The target was a DUF1858 domain-containing protein from Chloroflexota.

Target sequence: MLYTLKSKAGELLKDKIAVEILEKYVPGITKNPLVTLAKQMPLEKILTLPQAKQAGITEEMLTKLLDEINARKK

Starting nanobody, numbered sequentially along the chain: EVQLLESGGGEVQPGGSLRLSCAASGFTFSRYIMHWYRQAPGKQREWVSTIFLNGFASYAESVKGRFTISRDNAKNTLYLQMSSLRAEDTAVYYCARLDFFRPEDTVWGQGTLVTVKP

Predicted complex (target, then binder):
């Protein structure tokens, strides 16, 4: 399955390949309380949260992560 | 000339405490996620802790509850408070600014040695 910015964060967190890539680029990210708070939200909505901006999460980062995750799942 | 300089390492008895510092210069410290890593003799460098821009922190399971990462953006300084130290914590500790988009721009400090005596 392929992920987009409309995918929910929780879907990525259940995917071992997605988690591996997330931890490669941002060690500790899957243990961050902000991630668990937002797991029912689409990634694009997470970008609008003040907590995400304060954590340093950008659309460019998510796009790069999604591209790599999707390439690994083909 | 981005630089990270660790300090505060030394010898300590088991159960003891140390506070490591990492002085940052040459970049806007408050805009970066910062990390601590360590490397024990003969082993690969391993992740220890991460602090995000808003101060949330994540830890490796092996140090959780014993180590506390913090930052002071006004002083451009990253900290690692280590307590209940064990022999397996003996390592050179590095602070790092990882660069997500340009991995060649990742910055490591020189490291500071922490030795927990047997």
């Amino acid at each position: 399955m392929l992920y987009t910015l409309k995918s929910k964060a929780g879907e990525l967190l259940k995917d071992k390949i997605a988690v591996e890539i997330l931890e490669k680029y941002v060690p500790g990210i899957t243990k961050n309380p902000l991630v668990t708070l937002a797991k029912q939200m689409p990634l694009e909505k997470i970008l609008t949260l003040p907590q995400a901006k304060q954590a340093g999460i950008t659309e460019e980062m998510l796009t790069k992560l999604l591209d790599e995750i999707n390439a690994r799942k083909k | 000339e981005v630089q990270l300089l660790e300090s505060g390492g030394g010898e300590v008895q088991p159960g003891g405490s140390l506070r490591l510092s990492c002085a940052a210069s040459g970049f806007t410290f408050s805009r970066y996620i910062m990390h601590w890593y360590r490397q024990a003799p003969g082993k690969q460098r391993e992740w220890v802790s991460t602090i995000f821009l808003n101060g949330f922190a994540s830890y490796a399971e092996s140090v959780k509850g014993r180590f506390t990462i913090s930052r002071d953006n006004a002083k451009n300084t990253l900290y690692l408070q280590m307590s209940s130290l064990r022999a397996e914590d003996t390592a050179v500790y590095y602070c790092a600014r990882l660069d997500f988009f340009r991995p060649e721009d990742t910055v490591w400090g020189q490291g500071t040695l922490v030795t927990v005596k047997p």

All structures and effects on binding were computational predictions, not measurements.

The first step introduced p.Phe52Tyr, adding a hydroxyl to an aromatic ring in the nanobody's CDR2. The starting design, then the current lead, had no reliable placement on the target, so none of its residues had known contacts. The variant was predicted to bind worse and, like its parent, could not be positioned.

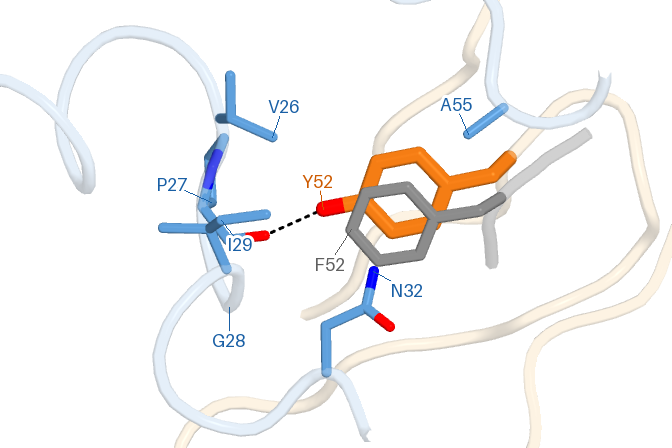
The p.Phe52Tyr site, with the old side chain gray, the new one orange and target residues, including Val26, Ile29 and Ala55, blue. These views use one predicted model apiece and draw its polar contacts as dashes; the text goes by what most predictions agree on, which may be fewer bonds.

Next, p.Phe56Thr replaced another CDR2 ring with a small polar side chain. This variant was expected to associate less readily than the current lead. Lost hydrophobic surface may have mattered, although no contacts could be assigned.

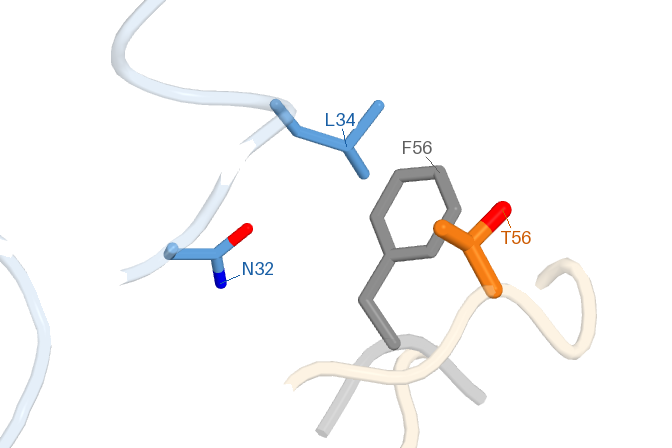
The p.Phe56Thr site with target Asn32 and Leu34.

The third step combined p.Ile33Met in CDR1, p.Ser58Phe and p.Tyr59Val in CDR2, and p.Phe101Leu in CDR3. In short, the prediction was worse binding. The complex remained uncertain, and no single mutation could be blamed.

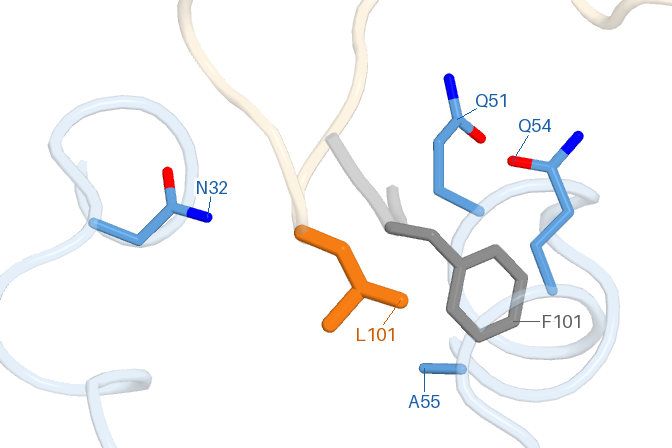
The p.Phe101Leu site with target Asn32, Gln51 and Gln54, the old binder overlaid on the new pose.

In CDR2, p.Thr50Leu exchanged a hydroxyl-bearing side chain for a larger aliphatic one. The variant showed poorer predicted binding, with no dependable structure to explain it.

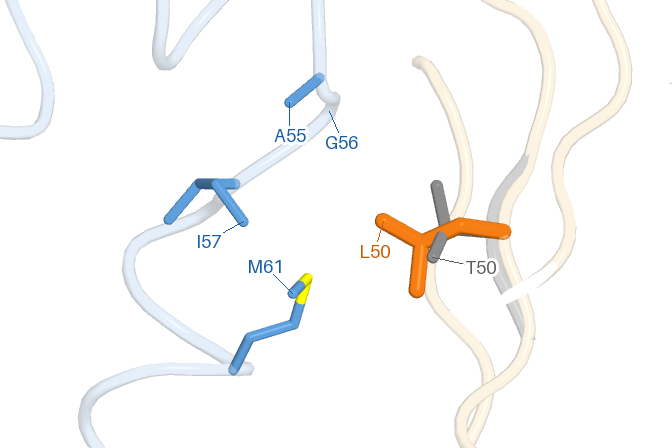
The p.Thr50Leu site with target Ile57 and Met61, the old binder overlaid on the new pose.

The mutation p.Arg102Asp reversed a charge in CDR3. This nanobody was computed to bind worse, and neither side chain had an identifiable partner.

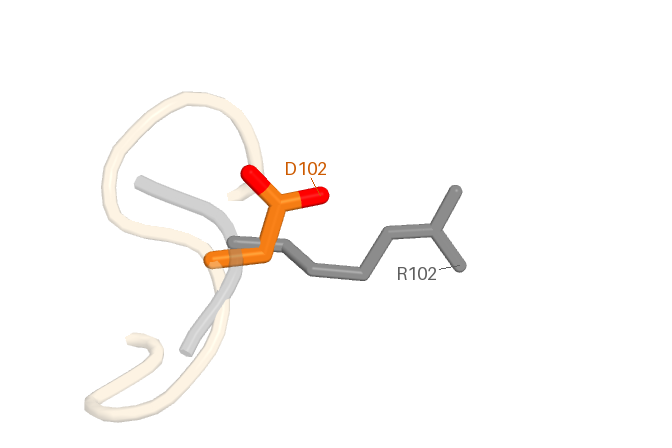
The p.Arg102Asp site, with no target residue near enough to draw.

The sixth step joined p.Phe52Thr in CDR2 with p.Leu98Pro, p.Phe100Tyr and p.Phe101Arg in CDR3. The variant was modelled as associating less readily than the current lead. It had lost two aromatic rings, but its uncertain placement left the cause open.

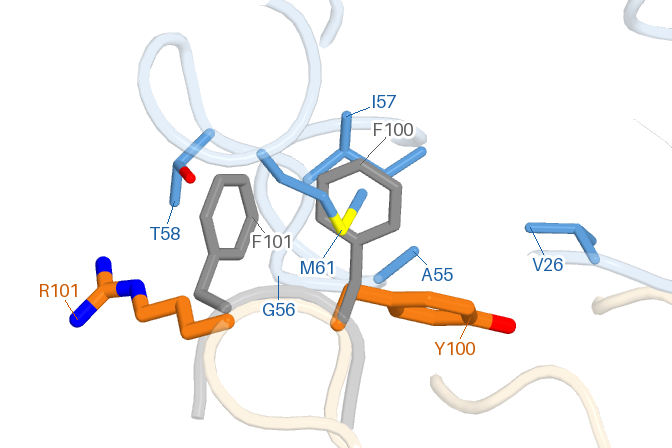
The p.Phe100Tyr and p.Phe101Arg sites with target Val26, Ile57 and Met61, the old binder overlaid on the new pose.

With p.Asn54Phe, a CDR2 amide gave way to an aromatic ring. The prediction, briefly, was weaker binding, again without interpretable contacts.

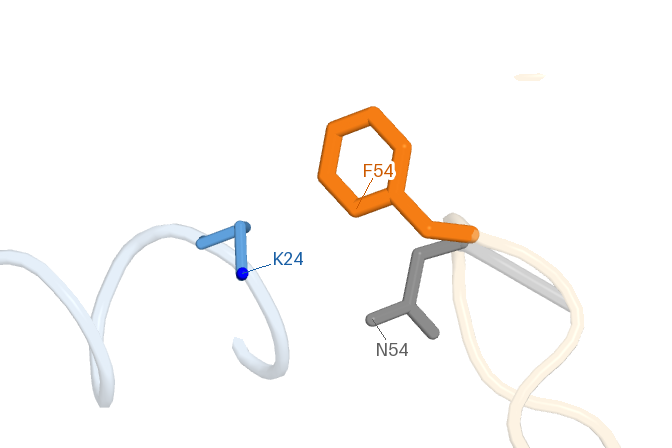
The p.Asn54Phe site with target Lys24, the old binder overlaid on the new pose.

The eighth step altered all three loops through p.Ile33Phe, p.Phe52Leu, p.Arg102Asp and p.Thr106Arg. The variant showed poorer computed binding and no settled orientation.

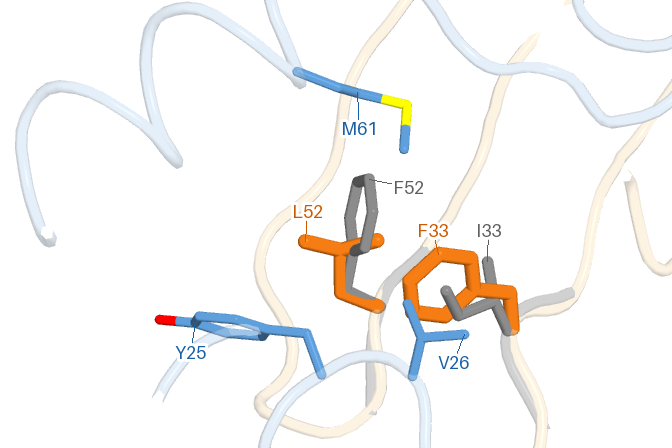
The p.Phe52Leu and p.Ile33Phe sites with target Tyr25, Val26 and Met61, the old binder overlaid on the new pose.

In CDR3, p.Phe101Pro substituted a backbone-constraining residue for an aromatic one. The resulting nanobody was predicted to bind worse, for reasons its unresolved interface could not reveal.

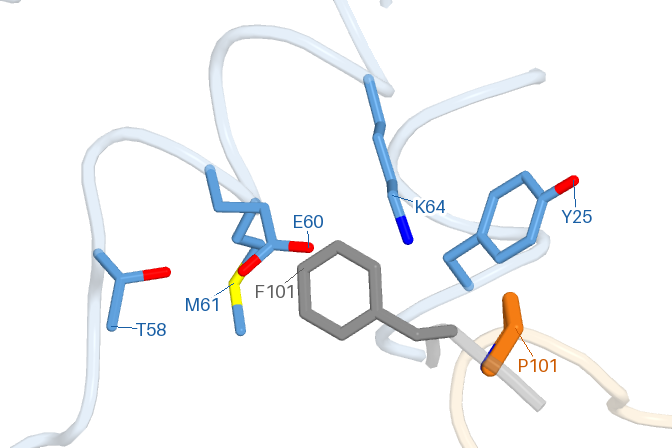
The p.Phe101Pro site with target Glu60, Met61 and Lys64.

The tenth step, p.Ser58Arg, put a long cationic side chain in place of a small CDR2 residue. This variant was expected to associate less readily than the current lead and also lacked a credible placement. No mutation had so far been retained.

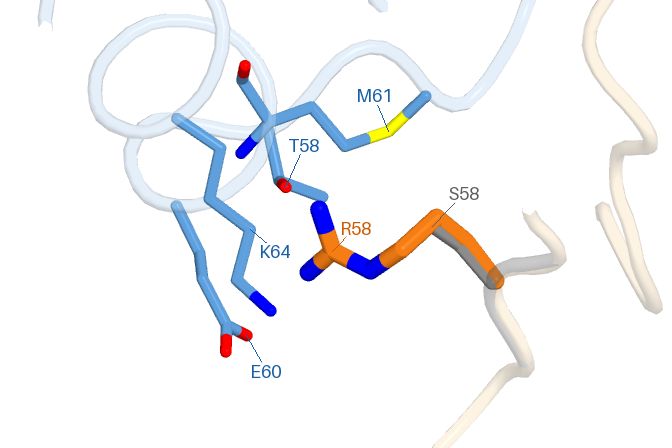
The p.Ser58Arg site with target Glu60, Met61 and Lys64, the old binder overlaid on the new pose.

The next step combined p.Ile33Trp in CDR1, p.Phe52Trp in CDR2, and p.Leu98Phe and p.Thr106Arg in CDR3, all at positions without known partners. In short, the prediction was better binding, and this variant became the current lead.

An interface could now be described. Binder Trp33 lay against target Val26 and Met61 and hydrogen-bonded to the backbone of Ala55, while binder Trp52 contacted target Val26, Ile29 and Ala55. Binder Phe98 rested on target Pro27, and binder Arg106 hydrogen-bonded to the target backbone at Lys24. The larger rings plausibly covered this mostly nonpolar surface more fully, although the four contributions could not be separated.

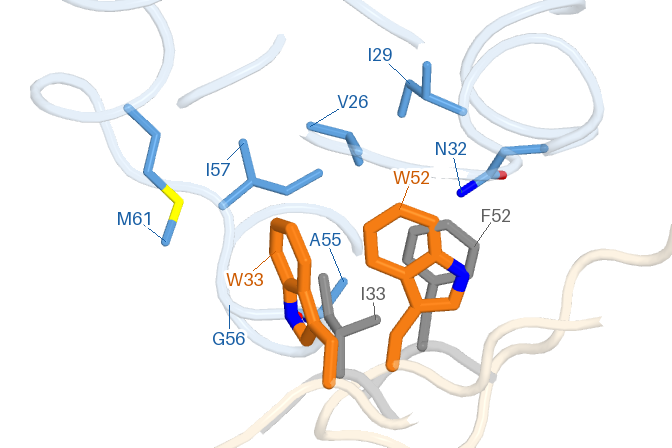
The p.Phe52Trp and p.Ile33Trp sites with target Val26, Ile29, Ala55 and Met61.

The twelfth step introduced p.Trp52Ser, p.Leu53Asn and p.Ser58Tyr in CDR2, with p.Pro103Ile in CDR3. Beyond the tryptophan contacts just described, binder Leu53 had touched target Ala55 and Gly56, binder Ser58 had met target Gly28 and Lys31, and binder Pro103 had rested on target Tyr25. The variant showed far poorer predicted binding and was discarded. It could no longer be placed reliably, perhaps because two hydrophobic CDR2 side chains had become polar.

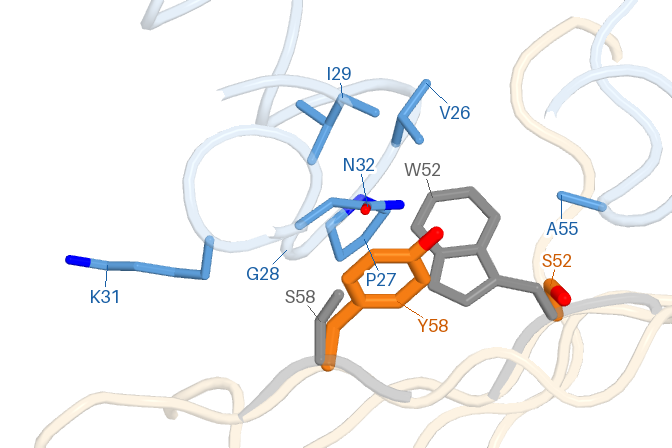
The p.Ser58Tyr and p.Trp52Ser sites with target Val26, Gly28 and Lys31, the variant overlaid on the earlier pose.

The mutation p.Phe100Ser removed a CDR3 ring that had nestled among target Tyr25, Val26, Met61, Lys64 and Leu65. This nanobody was computed to bind far worse and was not kept. Its interface was undefined, suggesting that the ring had been an anchor for which a small polar residue could not substitute.

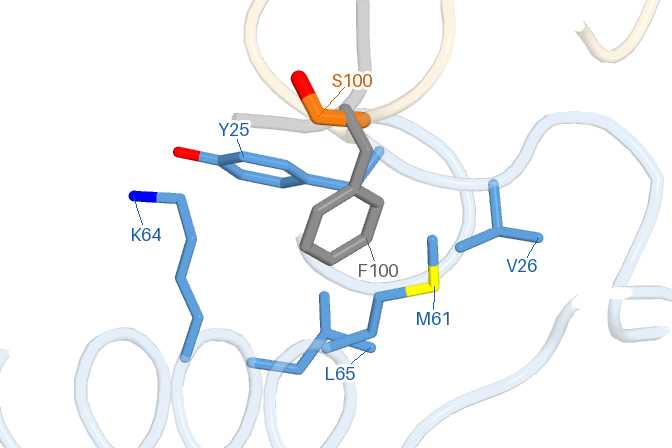
The p.Phe100Ser site with target Tyr25, Met61 and Leu65, the variant overlaid on the earlier pose.

In CDR2, p.Phe56Ile replaced a ring that had lain against target Leu34 and Gln51. The variant was predicted to associate more readily than the current lead and succeeded it. Binder Ile56 contacted target Pro33 instead. A compact, nonpolar side chain may have fitted this spot better, consistent with the setback from polar threonine, although that was tested in the starting design.

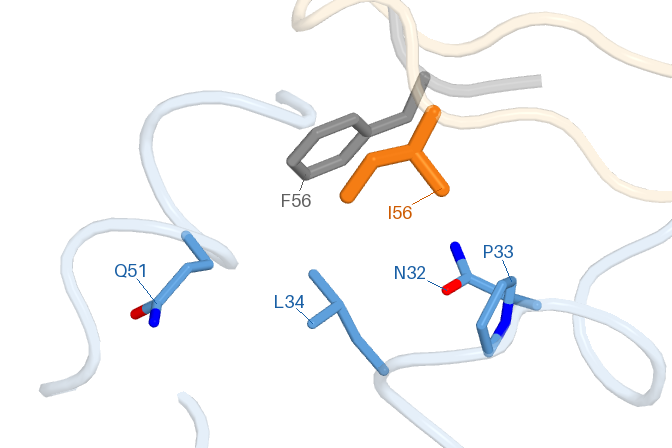
The p.Phe56Ile site with target Pro33, Leu34 and Gln51.

The fifteenth step combined p.His35Val in CDR1 with p.Leu53Ile, p.Ser58Asp and p.Phe101Tyr. On the target, the histidine had touched Pro27, the leucine Ala55 and Gly56, the serine Gly28, Lys31 and Asn32, and the phenylalanine Glu60, Met61 and Lys64. The prediction, in brief, was much weaker binding, and the current lead stood. No trustworthy complex emerged. Aspartate may have been poorly accommodated beside the target backbone, but any of the mutations could have contributed.

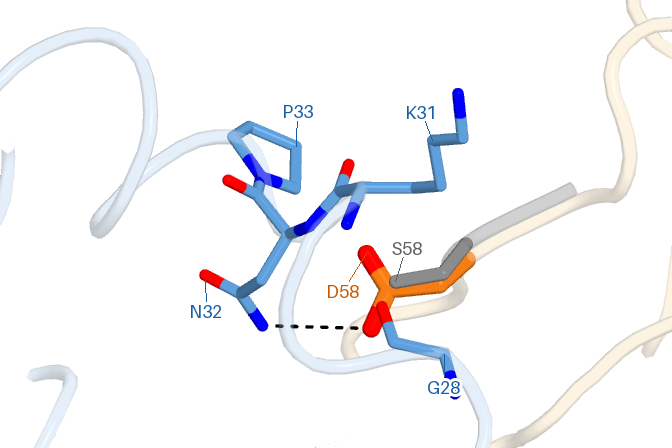
The p.Ser58Asp site with target Gly28, Lys31 and Asn32.

Next, p.Ser58Ala removed the hydroxyl from that same serine, which had hydrogen-bonded to the target backbone at Gly28, Lys31 and Asn32. The variant showed better predicted binding and became the current lead. Binder Ala58 retained only a packing contact with target Lys31, so the contacts alone did not explain the gain. Possibly the hydrogen bonds had not repaid the cost of stripping water from the hydroxyl.

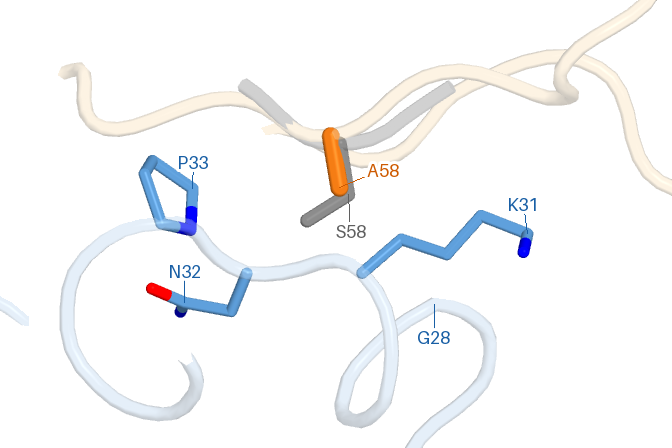
The p.Ser58Ala site with target Gly28, Lys31 and Asn32.

With p.Trp52Leu, an aliphatic residue replaced the indole that had spanned target Val26, Gly28, Ile29, Asn32 and Ala55. This nanobody was expected to bind far worse and was set aside. The loss of a defined interface suggested that hydrophobicity alone was insufficient here, and that the broad, flat ring mattered.

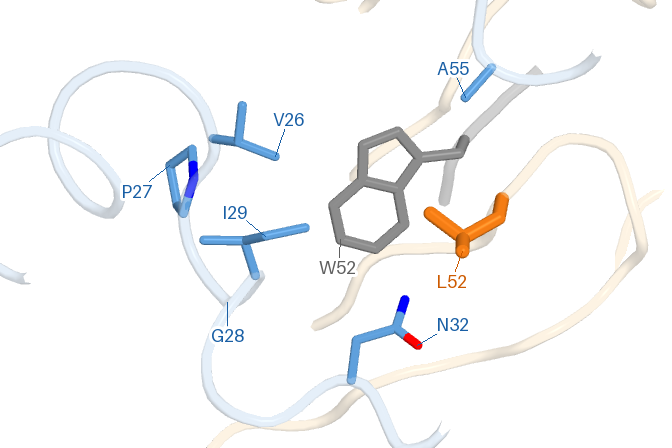
The p.Trp52Leu site with target Val26, Ile29, Asn32 and Ala55.

The eighteenth step brought together p.His35Ile, p.Trp52His, p.Leu53Gln and p.Asn54Phe. Binder His35 and Trp52 had held the contacts already described, while binder Leu53 had formed a backbone hydrogen bond with target Ala55, and binder Asn54 had bonded to the target backbone at Gln51 and Gln54. The variant was modelled as associating far less readily than the current lead and was dropped. Its placement was uncertain. Losing the indole may have been enough, as in the preceding step, though the other mutations could have added to the effect.

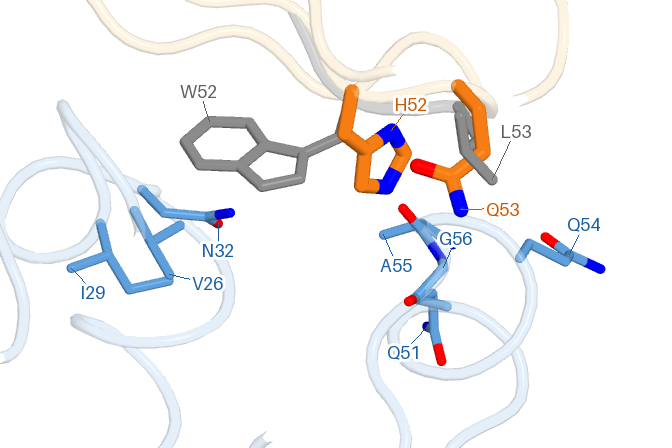
The p.Trp52His and p.Leu53Gln sites with target Ile29, Ala55 and Gly56, the variant overlaid on the earlier pose.

The best design overall came from the sixteenth step and carried p.Ile33Trp, p.Phe52Trp, p.Phe56Ile, p.Ser58Ala, p.Leu98Phe and p.Thr106Arg. It was predicted to bind far better than the starting nanobody, with moderate confidence in the interface.

Final sequence: EVQLLESGGGEVQPGGSLRLSCAASGFTFSRYWMHWYRQAPGKQREWVSTIWLNGIAAYAESVKGRFTISRDNAKNTLYLQMSSLRAEDTAVYYCARFDFFRPEDRVWGQGTLVTVKP

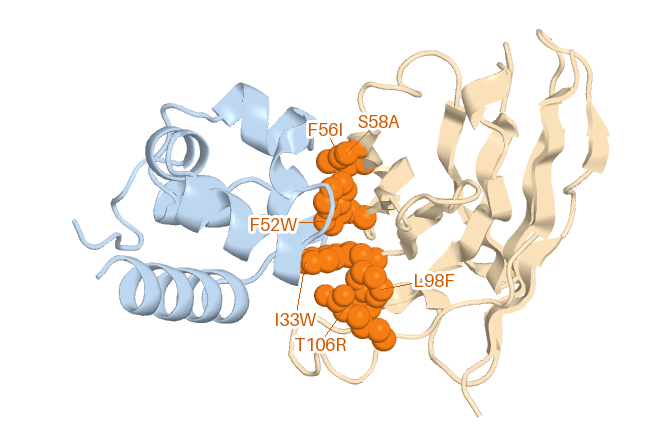
The final complex, with the target pale blue, the binder pale orange and side chains differing from the start as orange spheres.

Taken together, the predictions favored a binder that laid large aromatic side chains over the target's nonpolar surface around Val26, Pro27, Ile29, Ala55 and Met61. Single mutations supported binder Trp52 and Phe100 as anchors, whereas Trp33, Phe98 and Arg106 were supported only as part of a group. Nearby, the predictions preferred compact, nonpolar residues, namely isoleucine at binder position 56 and alanine at 58.

Binder His35, Phe101 and framework Trp47 supplied further packing, and Thr50, Leu53 and Asn54 hydrogen-bonded to the target backbone, although none was mutated alone once the interface was defined. The predictions argued most clearly against shrinking either aromatic anchor and, more tentatively, against bulk or charge at binder position 58.